# Changes to a Nanobody Against a LysR-Family Transcriptional Regulator

## The site and the starting nanobody

A methionine on a target helix lies at the center of this interface, touched from several sides by the binder. Around it lie a glutamate, a lysine and an arginine, and close by is a greasy patch formed by helix and strand residues. The target is a LysR family transcriptional regulator from Bacillaceae, and the sequence used may be only one domain of it. The binder is a nanobody, a single antibody domain that makes most of its contacts through three loops, CDR1, CDR2 and CDR3.

Structures and outcomes alike were computed: they are a prediction model's presumably reasonable estimates, not measurements.

Target sequence: MNFDQMEHIVTVANEKSITKAADKLYISTSGLSQSITQLEMELGIKIFNRSKKNITPTFEGEIVISTASTILKNINEMNNKLSYYKNDNELHLKIYIAPTFFYPLQEFMVKFHLEKKKSNF

Starting nanobody: QVQLAETGGGLVQPGGARTLSCAASESILVMDKLGWYRQAPGKPRELVAEIERDGTTEYGDSLKGRFTISRDNAANTVNLQMNNLAPEDTALYYCNAEYATLADDLEYWGQGTQVTVSS

Predicted starting complex, target first:
């Protein structure tokens, strides 16, 4: 199971429509259907019921969708934390560069900036 | 793409028994229908047996009682037990699977296995 498949099943569950989910995902209905088919065959279960006009999860499908939703949420939280860390570093560097950039400390500030980048990785 | 491979064919004496097996490249448990069809020379392909996902079975006319379809989850196979074979059971036997997607239906066929009942 990959992250695209997780996004696909979560979006179909939220929209309750393969057509609306495909529109939100910017892919074809057939492409979305194929993605979900591949995942269902891999897991050996049906994620969604077939016999209803509105798409609903199966019992096994709710387990997979709930797990996928939690994984995607955790990835988003990680990206938000990393973005906050990067913004804090950028703000710190802007303070040092802006007031001293024009005259004799310019080389000193560039050297400091390079050292900080090395230590963060 | 599901691939189906039939085994268990061959020559059988009248009154004999034989089990055909169909191995699938994907889980058989998700298939909406699994089945066996046969085609004798000069005749149209006909249903032998099918099993739905819920376990409901259907058999071709006059085959019920002699033929039994089943699934083997451990082997990922669909099996056809054939009893009391007669020369009229001589045919090429095909495995079939159907899968309902959220958009359309897919159908898969095996290459077939020959069963020949001596006269």
């Amino acid at each position: 199971m990959n992250f695209d498949q997780m996004e696909h099943i979560v979006t179909v569950a939220n929209e309750k429509s393969i057509t609306k989910a495909a529109d939100k995902l910017y892919i074809s209905t057939s492409g979305l259907s194929q993605s979900i088919t591949q995942l269902e065959m891999e897991l050996g279960i049906k994620i969604f019921n077939r016999s209803k006009k509105n798409i609903t999860p199966t019992f096994e499908g709710e387990i997979v969708i709930s797990t996928a939703s939690t994984i995607l949420k955790n990835i988003n939280e990680m990206n938000n934390k990393l973005s906050y860390y990067k913004n804090d570093n950028e703000l710190h560097l802007k303070i040092y560069i802006a007031p001293t950039f024009f005259y004799p400390l310019q080389e000193f500030m560039v050297k400091f900036h390079l050292e900080k980048k090395k230590s963060n990785f | 793409q599901v691939q189906l491979a039939e085994t268990g064919g061959g020559l059988v004496q009248p009154g004999g028994a034989r089990t055909l097996s169909c191995a699938a490249s994907e889980s058989i448990l998700v298939m909406d229908k699994l089945g066996w069809y046969r085609q004798a020379p000069g005749k149209p392909r006909e249903l032998v047996a099918e099993i739905e996902r819920d376990g409901t079975t259907e058999y071709g006319d006059s085959l019920k009682g002699r033929f039994t379809i089943s699934r083997d989850n451990a082997a990922n196979t669909v099996n056809l037990q054939m009893n009391n074979l007669a020369p009229e059971d001589t045919a090429l036997y095909y495995c079939n699977a159907e899968y309902a997607t959220l958009a359309d239906d897919l159908e898969y066929w095996g290459q077939g296995t020959q069963v020949t009942v001596s006269s």

Residues are numbered sequentially along each chain as shown. In the starting model, the target's Met41 was packed against by Val2 in the nanobody framework, Glu26 and Val30 in CDR1, and Tyr99 in CDR3. Asp32 in CDR1 formed a salt bridge with the target's Lys46, and Leu102 in CDR3 lay against the target's Ile18, Ile36 and Phe48. Each trial below was compared with the best design so far.

## Trial 1: Glu26Ser

This change replaced a charged CDR1 residue, Glu26, that packed on the target's Met41. The new design was predicted to bind more tightly and was carried forward. Ser26 itself only grazed Met41, but the side chain of its neighbor Ser27 now hydrogen-bonded to the backbone of the target's Gly44. In CDR3, Thr101 gained a backbone hydrogen bond to the target's Arg50, while Tyr99 and Ala100 lost theirs to the same residue. A likely reason is that a charged glutamate gained little from lying against a nonpolar methionine.

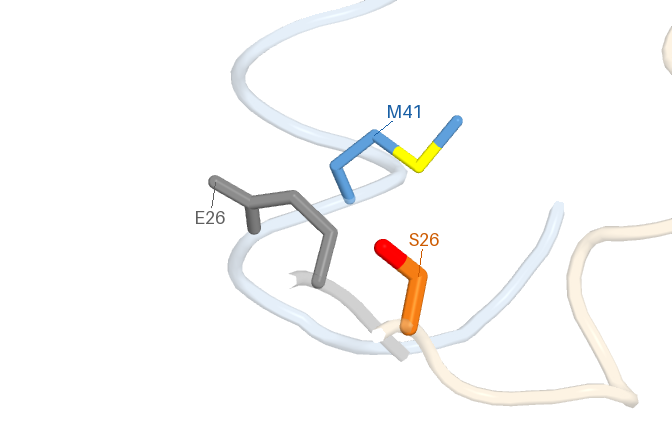
Close-up of Glu26Ser near the target's Met41, with the old side chain in gray, the new one in orange and the target's residue in blue. The close-ups each come from a single predicted structure, whose polar contacts are dashed; the description keeps to bonds found in a majority of the models.

## Trial 2: Val30Ile and Met31Phe

Two neighboring CDR1 residues changed together. Val30 packed on the target's Met41, Gly44 and Ile45, whereas Met31 made only slight contact with Met41. The pair was predicted to bind more tightly and became the best design so far. Ile30 kept all three of Val30's contacts, and Phe31 had no steady contact with the target. Isoleucine's extra bulk may fill the nonpolar surface slightly better, but the trial cannot divide the gain between the two changes.

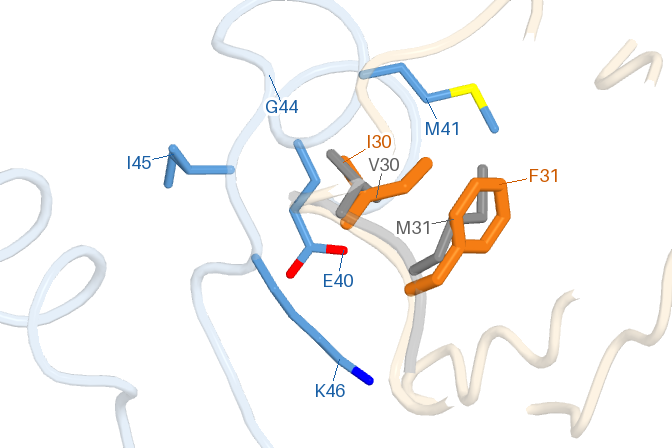
Close-up of Val30Ile and Met31Phe with the target's Glu40, Met41, Gly44, Ile45 and Lys46.

## Trial 3: Ala103Val

Ala103, in CDR3, made a backbone hydrogen bond to the target's Ser33. Enlarging its side chain left predicted binding about the same, so the change was not carried forward. Val103 packed on Ser33, but the backbone hydrogen bond was gone. Elsewhere, Tyr99 gained a hydrogen bond to the target's Thr37, while Thr101 lost its bond to Ser33 and Leu102 lost its backbone bond to Arg50. The gains and losses may roughly cancel.

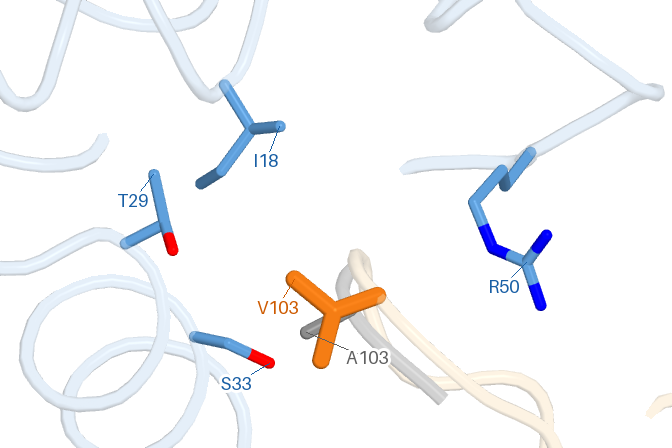
Close-up of Ala103Val with the target's Ile18, Thr29, Ser33 and Arg50.

## Trial 4: Asp32Ile and Tyr99Met

Asp32 held the target's Lys46 through a salt bridge and packing. Tyr99 packed on the target's Thr37 and Met41 and hydrogen-bonded to Glu40. With both replaced, the nanobody was predicted to bind far more weakly, and the earlier design was kept. The model gave no pose reliable enough to show new contacts. Isoleucine cannot pair with lysine's charge, and methionine lacks tyrosine's ring and hydroxyl; either loss, or both, could be responsible.

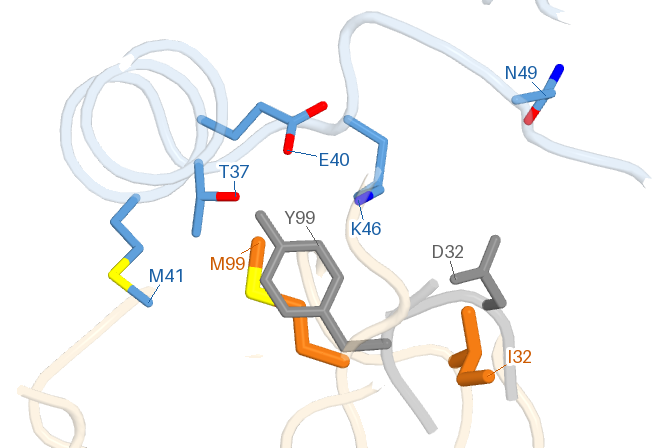
Close-up of Asp32Ile and Tyr99Met with the target's Thr37, Glu40, Met41, Lys46 and Asn49.

## Trial 5: Tyr99Arg

Here Tyr99 changed alone, putting a positive charge where the ring had packed on Thr37 and Met41 and the side chain had bonded to Glu40. The variant was expected to bind more weakly and was set aside. Arg99 did find partners: a salt bridge with the target's Glu40, a hydrogen bond to the backbone of Thr37, and packing on Met41. The new charge pair apparently did not repay the loss of the aromatic ring.

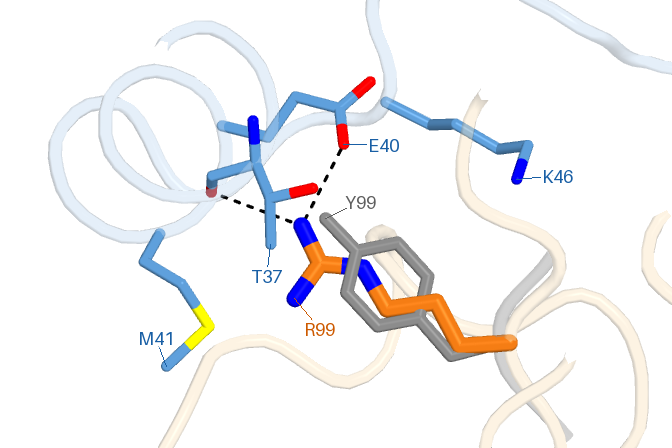
Close-up of Tyr99Arg with the target's Thr37, Glu40, Met41 and Lys46.

## Trial 6: Arg53Glu

Arg53, in CDR2, packed on the target's Lys46 and formed a salt bridge with its Glu60. Reversing the charge was predicted to weaken binding greatly, so the best design so far did not change. Glu53 had no lasting contact with the target. The surroundings shifted too: Ser27 lost its bond to Gly44, and the backbone bond of Ala100 moved from Lys46 to Arg50. The simplest inference is that a negative side chain cannot pair with the like-charged Glu60.

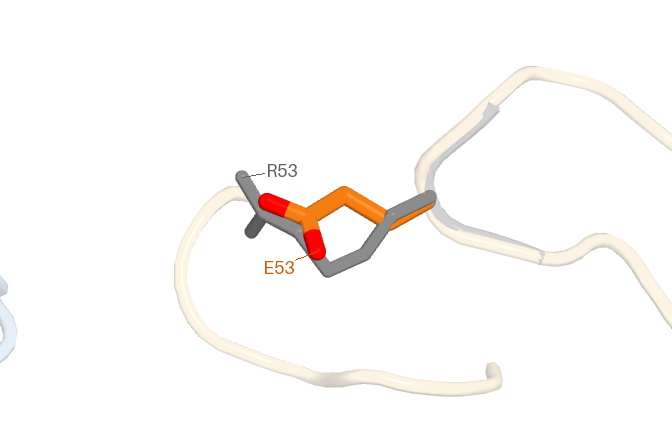
Close-up of Arg53Glu, with the old binder laid onto the new pose; no target residue is close enough to be drawn.

## Trial 7: Thr101Pro

Thr101, in CDR3, hydrogen-bonded to the target's Ser33 through its side chain and to Arg50 through its backbone. The proline variant was predicted to bind far more weakly and was dropped. Its modelled position was too uncertain to read contacts from. Proline has no hydroxyl to replace threonine's and also stiffens the chain, which probably suits this part of the loop poorly.

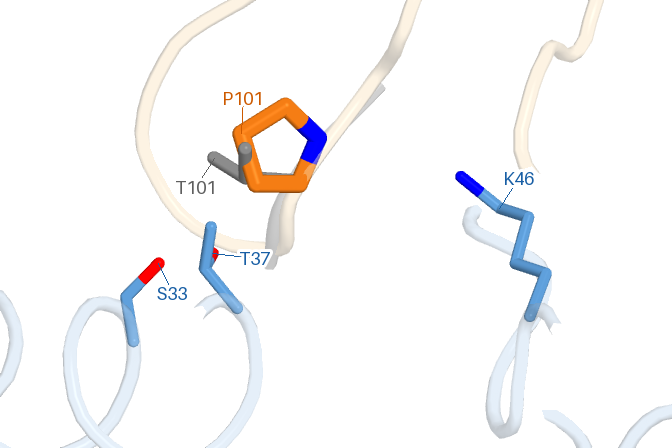
Close-up of Thr101Pro with the target's Ser33, Thr37 and Lys46.

## Trial 8: Asp105Gln

Asp105, near the end of CDR3, formed a salt bridge with the target's Arg50. Exchanging it for a neutral glutamine gave a design predicted to bind more weakly, and it went no further. Gln105 made no steady contact, and the backbone hydrogen bonds from Thr101 and Asp104 to Arg50 also disappeared. Loss of the negative charge that had faced arginine is the likely cause.

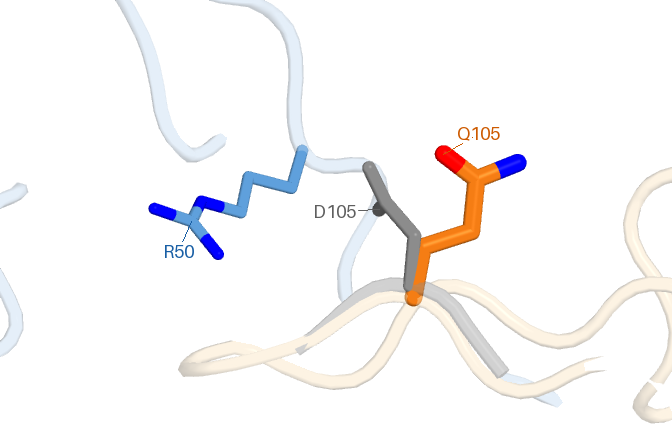
Close-up of Asp105Gln with the target's Arg50.

## Trial 9: Leu102Ser and Asp105Trp

Leu102 sat in the greasy patch, packing on the target's Val12, Ile18, Ser33, Ile36, Phe48 and Ile55, with a backbone hydrogen bond to Arg50. Asp105 supplied the salt bridge to Arg50. The double change was predicted to bind far more weakly, leaving the earlier design in place. No trustworthy pose emerged. Serine is too small and polar to replace leucine in such a patch, and tryptophan carries no charge for arginine, but the two effects cannot be separated here.

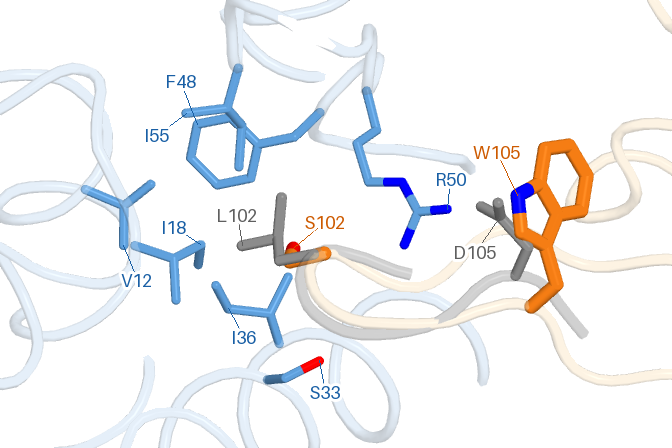
Close-up of Leu102Ser and Asp105Trp with the target's Val12, Ile18, Ser33, Ile36, Phe48, Arg50 and Ile55.

## Trial 10: Ser27Thr

Ser27, in CDR1, packed on the target's Gly44 and hydrogen-bonded to its backbone. Threonine keeps the hydroxyl and adds a methyl group. The variant was nonetheless predicted to bind more weakly and was not adopted. Thr27 still packed on Gly44, but the hydrogen bond was gone. The added bulk may have disturbed a close fit.

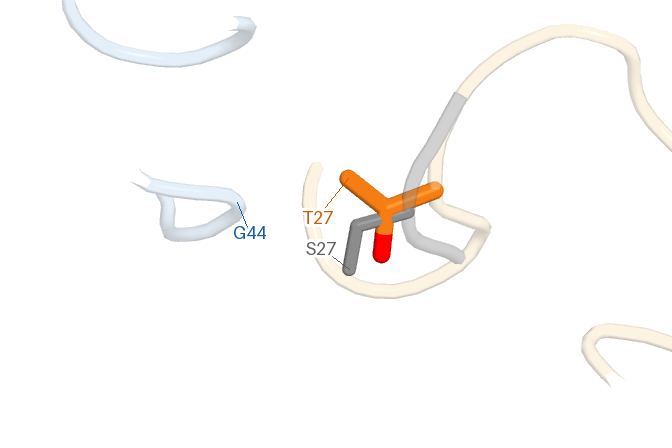
Close-up of Ser27Thr with the target's Gly44.

## Trial 11: Ala100Leu

Ala100, in CDR3, met the target through a backbone hydrogen bond to Lys46. Substituting the larger, greasier leucine was predicted to tighten binding, and this became the best design so far. Leu100 kept the same backbone bond, with no new contact recorded. The contacts therefore do not explain the gain.

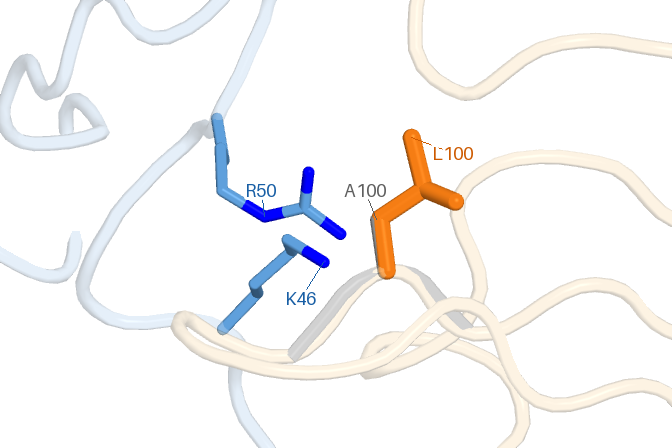
Close-up of Ala100Leu with the target's Lys46 and Arg50.

## Trial 12: Glu98Leu and Tyr99Gln

Of these two CDR3 neighbors, Glu98 had no steady contact with the target, while Tyr99 packed on Thr37 and Met41 and bonded to Glu40. Together the changes were predicted to weaken binding greatly, and neither was kept. The placement of both new side chains was unreliable. Glutamine is polar but has no ring to lay on methionine, a plausible reason, though the contribution of Glu98Leu remained open.

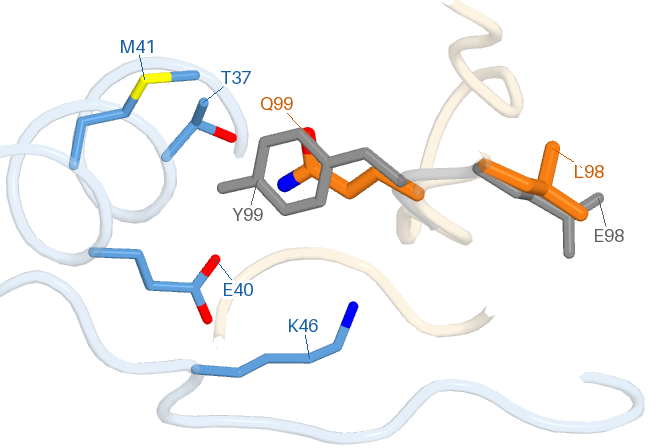
Close-up of Glu98Leu and Tyr99Gln, the variant laid onto the earlier design's pose, with the target's Thr37, Glu40, Met41 and Lys46.

## Trial 13: Tyr99Gln

This trial made the glutamine change alone, removing the same Tyr99 contacts with Thr37, Met41 and Glu40. It too was predicted to bind far more weakly, and the best design so far stood. Again the model settled on no dependable pose. Losing tyrosine was thus enough for a large predicted drop without any change at Glu98, which fits a need for the aromatic ring.

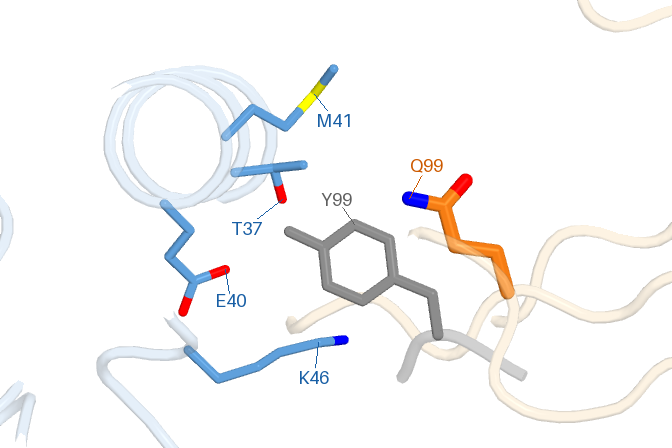
Close-up of Tyr99Gln with the target's Thr37, Glu40, Met41 and Lys46.

## Trial 14: Leu29Tyr and Ile30Met

Both residues are in CDR1. Leu29 lightly touched the target's Gly44, Ile45 and Lys46; Ile30 packed on Met41, Gly44 and Ile45. The pair was predicted to bind more weakly and was left out. Tyr29 still made only light contact, now with Gly44 and Lys46, and Met30 kept Met41 and Ile45 but lost Gly44. Methionine's flexible chain may fit less snugly than isoleucine, although Leu29Tyr could also have contributed.

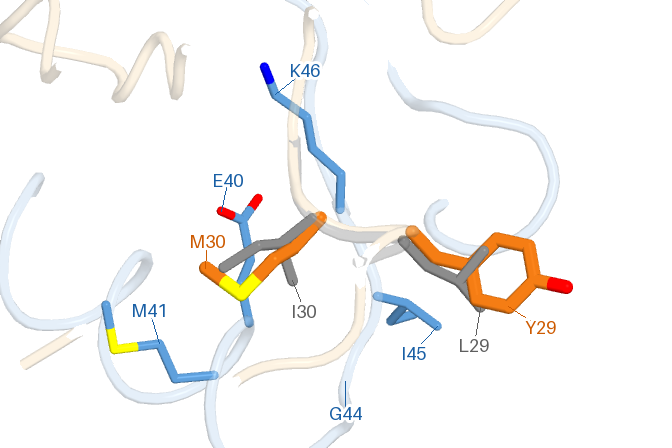
Close-up of Leu29Tyr and Ile30Met with the target's Glu40, Met41, Gly44, Ile45 and Lys46.

## Trial 15: Tyr99Glu

Tyr99 changed once more, from a ring packed on Thr37 and Met41 and bonded to Glu40 into a negatively charged side chain. Predicted binding was far weaker, and the change was rejected. The computed pose was too unsure to assign contacts. Besides removing the ring, glutamate would bring a like charge toward the target's Glu40.

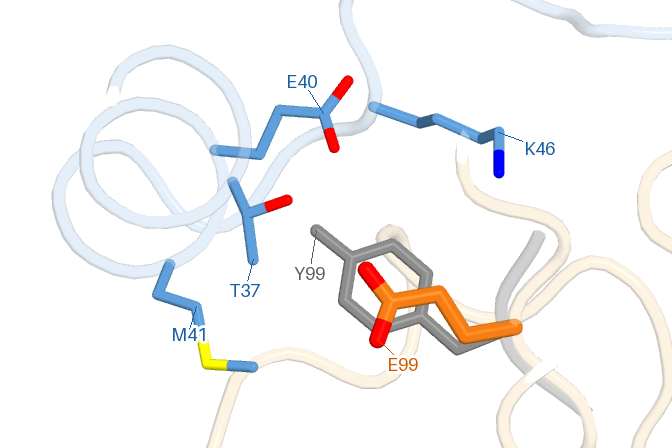
Close-up of Tyr99Glu, the variant laid onto the earlier design's pose, with the target's Thr37, Glu40, Met41 and Lys46.

## Trial 16: Ser27Tyr and Tyr99His

Ser27 contributed its packing and hydrogen bond at Gly44; Tyr99 contributed its contacts with Thr37, Met41 and Glu40. The double variant was predicted to bind far more weakly and was not carried forward. Tyr27 still packed on Gly44 but without the hydrogen bond, and His99 made only faint contact with Thr37, Glu40, Met41 and Lys46. Histidine's smaller ring may not reach as tyrosine did, but the loss belongs to the pair.

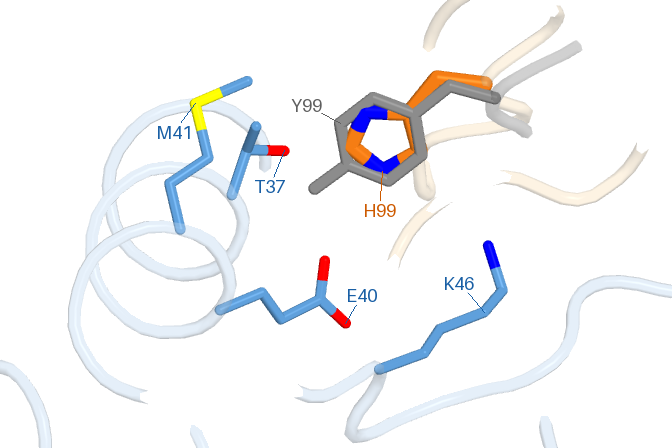
Close-up of Tyr99His with the target's Thr37, Glu40, Met41 and Lys46.

## Trial 17: Asp32Tyr and Ala103Ser

Asp32 provided the salt bridge to the target's Lys46, and Ala103 the backbone hydrogen bond to Ser33. Changing both was predicted to weaken binding greatly, so the pair was discarded. No confident placement was available for either new residue. Tyrosine cannot supply aspartate's negative charge, a likely part of the problem, but the effect of Ala103Ser was not isolated.

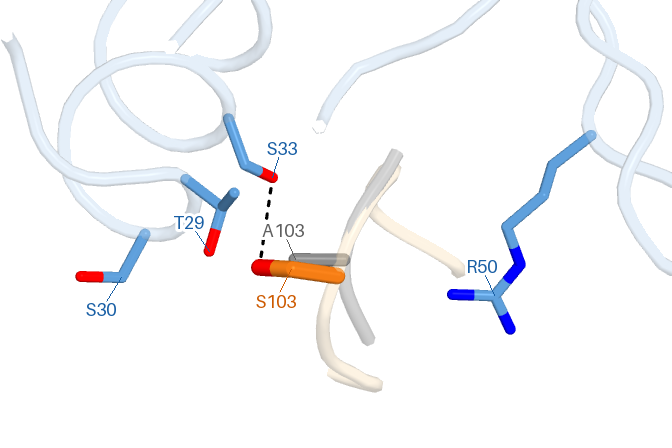
Close-up of Ala103Ser with the target's Thr29, Ser30, Ser33 and Arg50.

## The best design overall

The best design was the one reached in trial 11, carrying Glu26Ser, Val30Ile, Met31Phe and Ala100Leu. It was predicted to bind far more tightly than the starting nanobody, with a confidently modelled interface. Whether it binds in reality is unknown.

Final nanobody: QVQLAETGGGLVQPGGARTLSCAASSSILIFDKLGWYRQAPGKPRELVAEIERDGTTEYGDSLKGRFTISRDNAANTVNLQMNNLAPEDTALYYCNAEYLTLADDLEYWGQGTQVTVSS

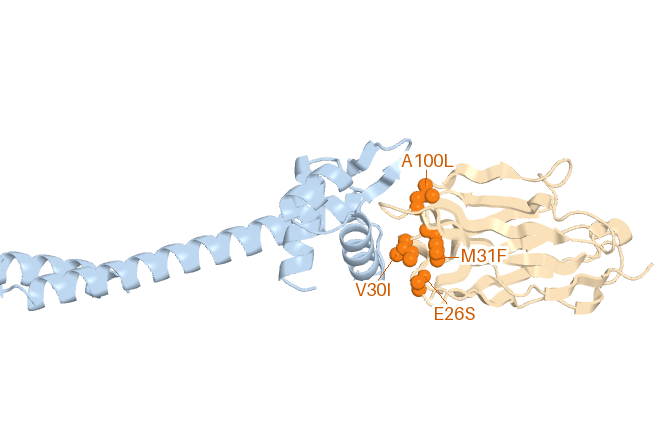
The whole final complex, with the target in pale blue, the binder in pale orange and the side chains that differ from the start as orange spheres.

## What this target wants from a binder

The predictions favor an aromatic, hydroxyl-bearing side chain at binder position 99, where tyrosine meets the target's Thr37, Glu40 and Met41. Arginine, glutamine and glutamate each did worse alone; methionine and histidine failed only in pairs, so their evidence is weaker.

Charge should complement the target. Asp105 suits Arg50, and neutral glutamine was predicted to be worse. Arg53 suits Glu60, and a negative replacement should be avoided. An acid at position 32 seems to suit Lys46, though both replacements were tested alongside other changes.

Position 102 appears to want a large greasy side chain for the patch around Ile18, Ile36 and Phe48, again judging from a paired trial. Position 101 favors threonine over proline. Position 103 tolerated valine without gain, while serine there remains unresolved.

In CDR1, the small serine at position 27 is favored beside Gly44; even threonine was predicted to weaken binding. Serine is preferred to glutamate at position 26. Isoleucine at position 30 looks suitable against Met41, Gly44 and Ile45, but it was tested only with neighboring changes. Leucine is favored over alanine at position 100, for reasons the contacts do not reveal.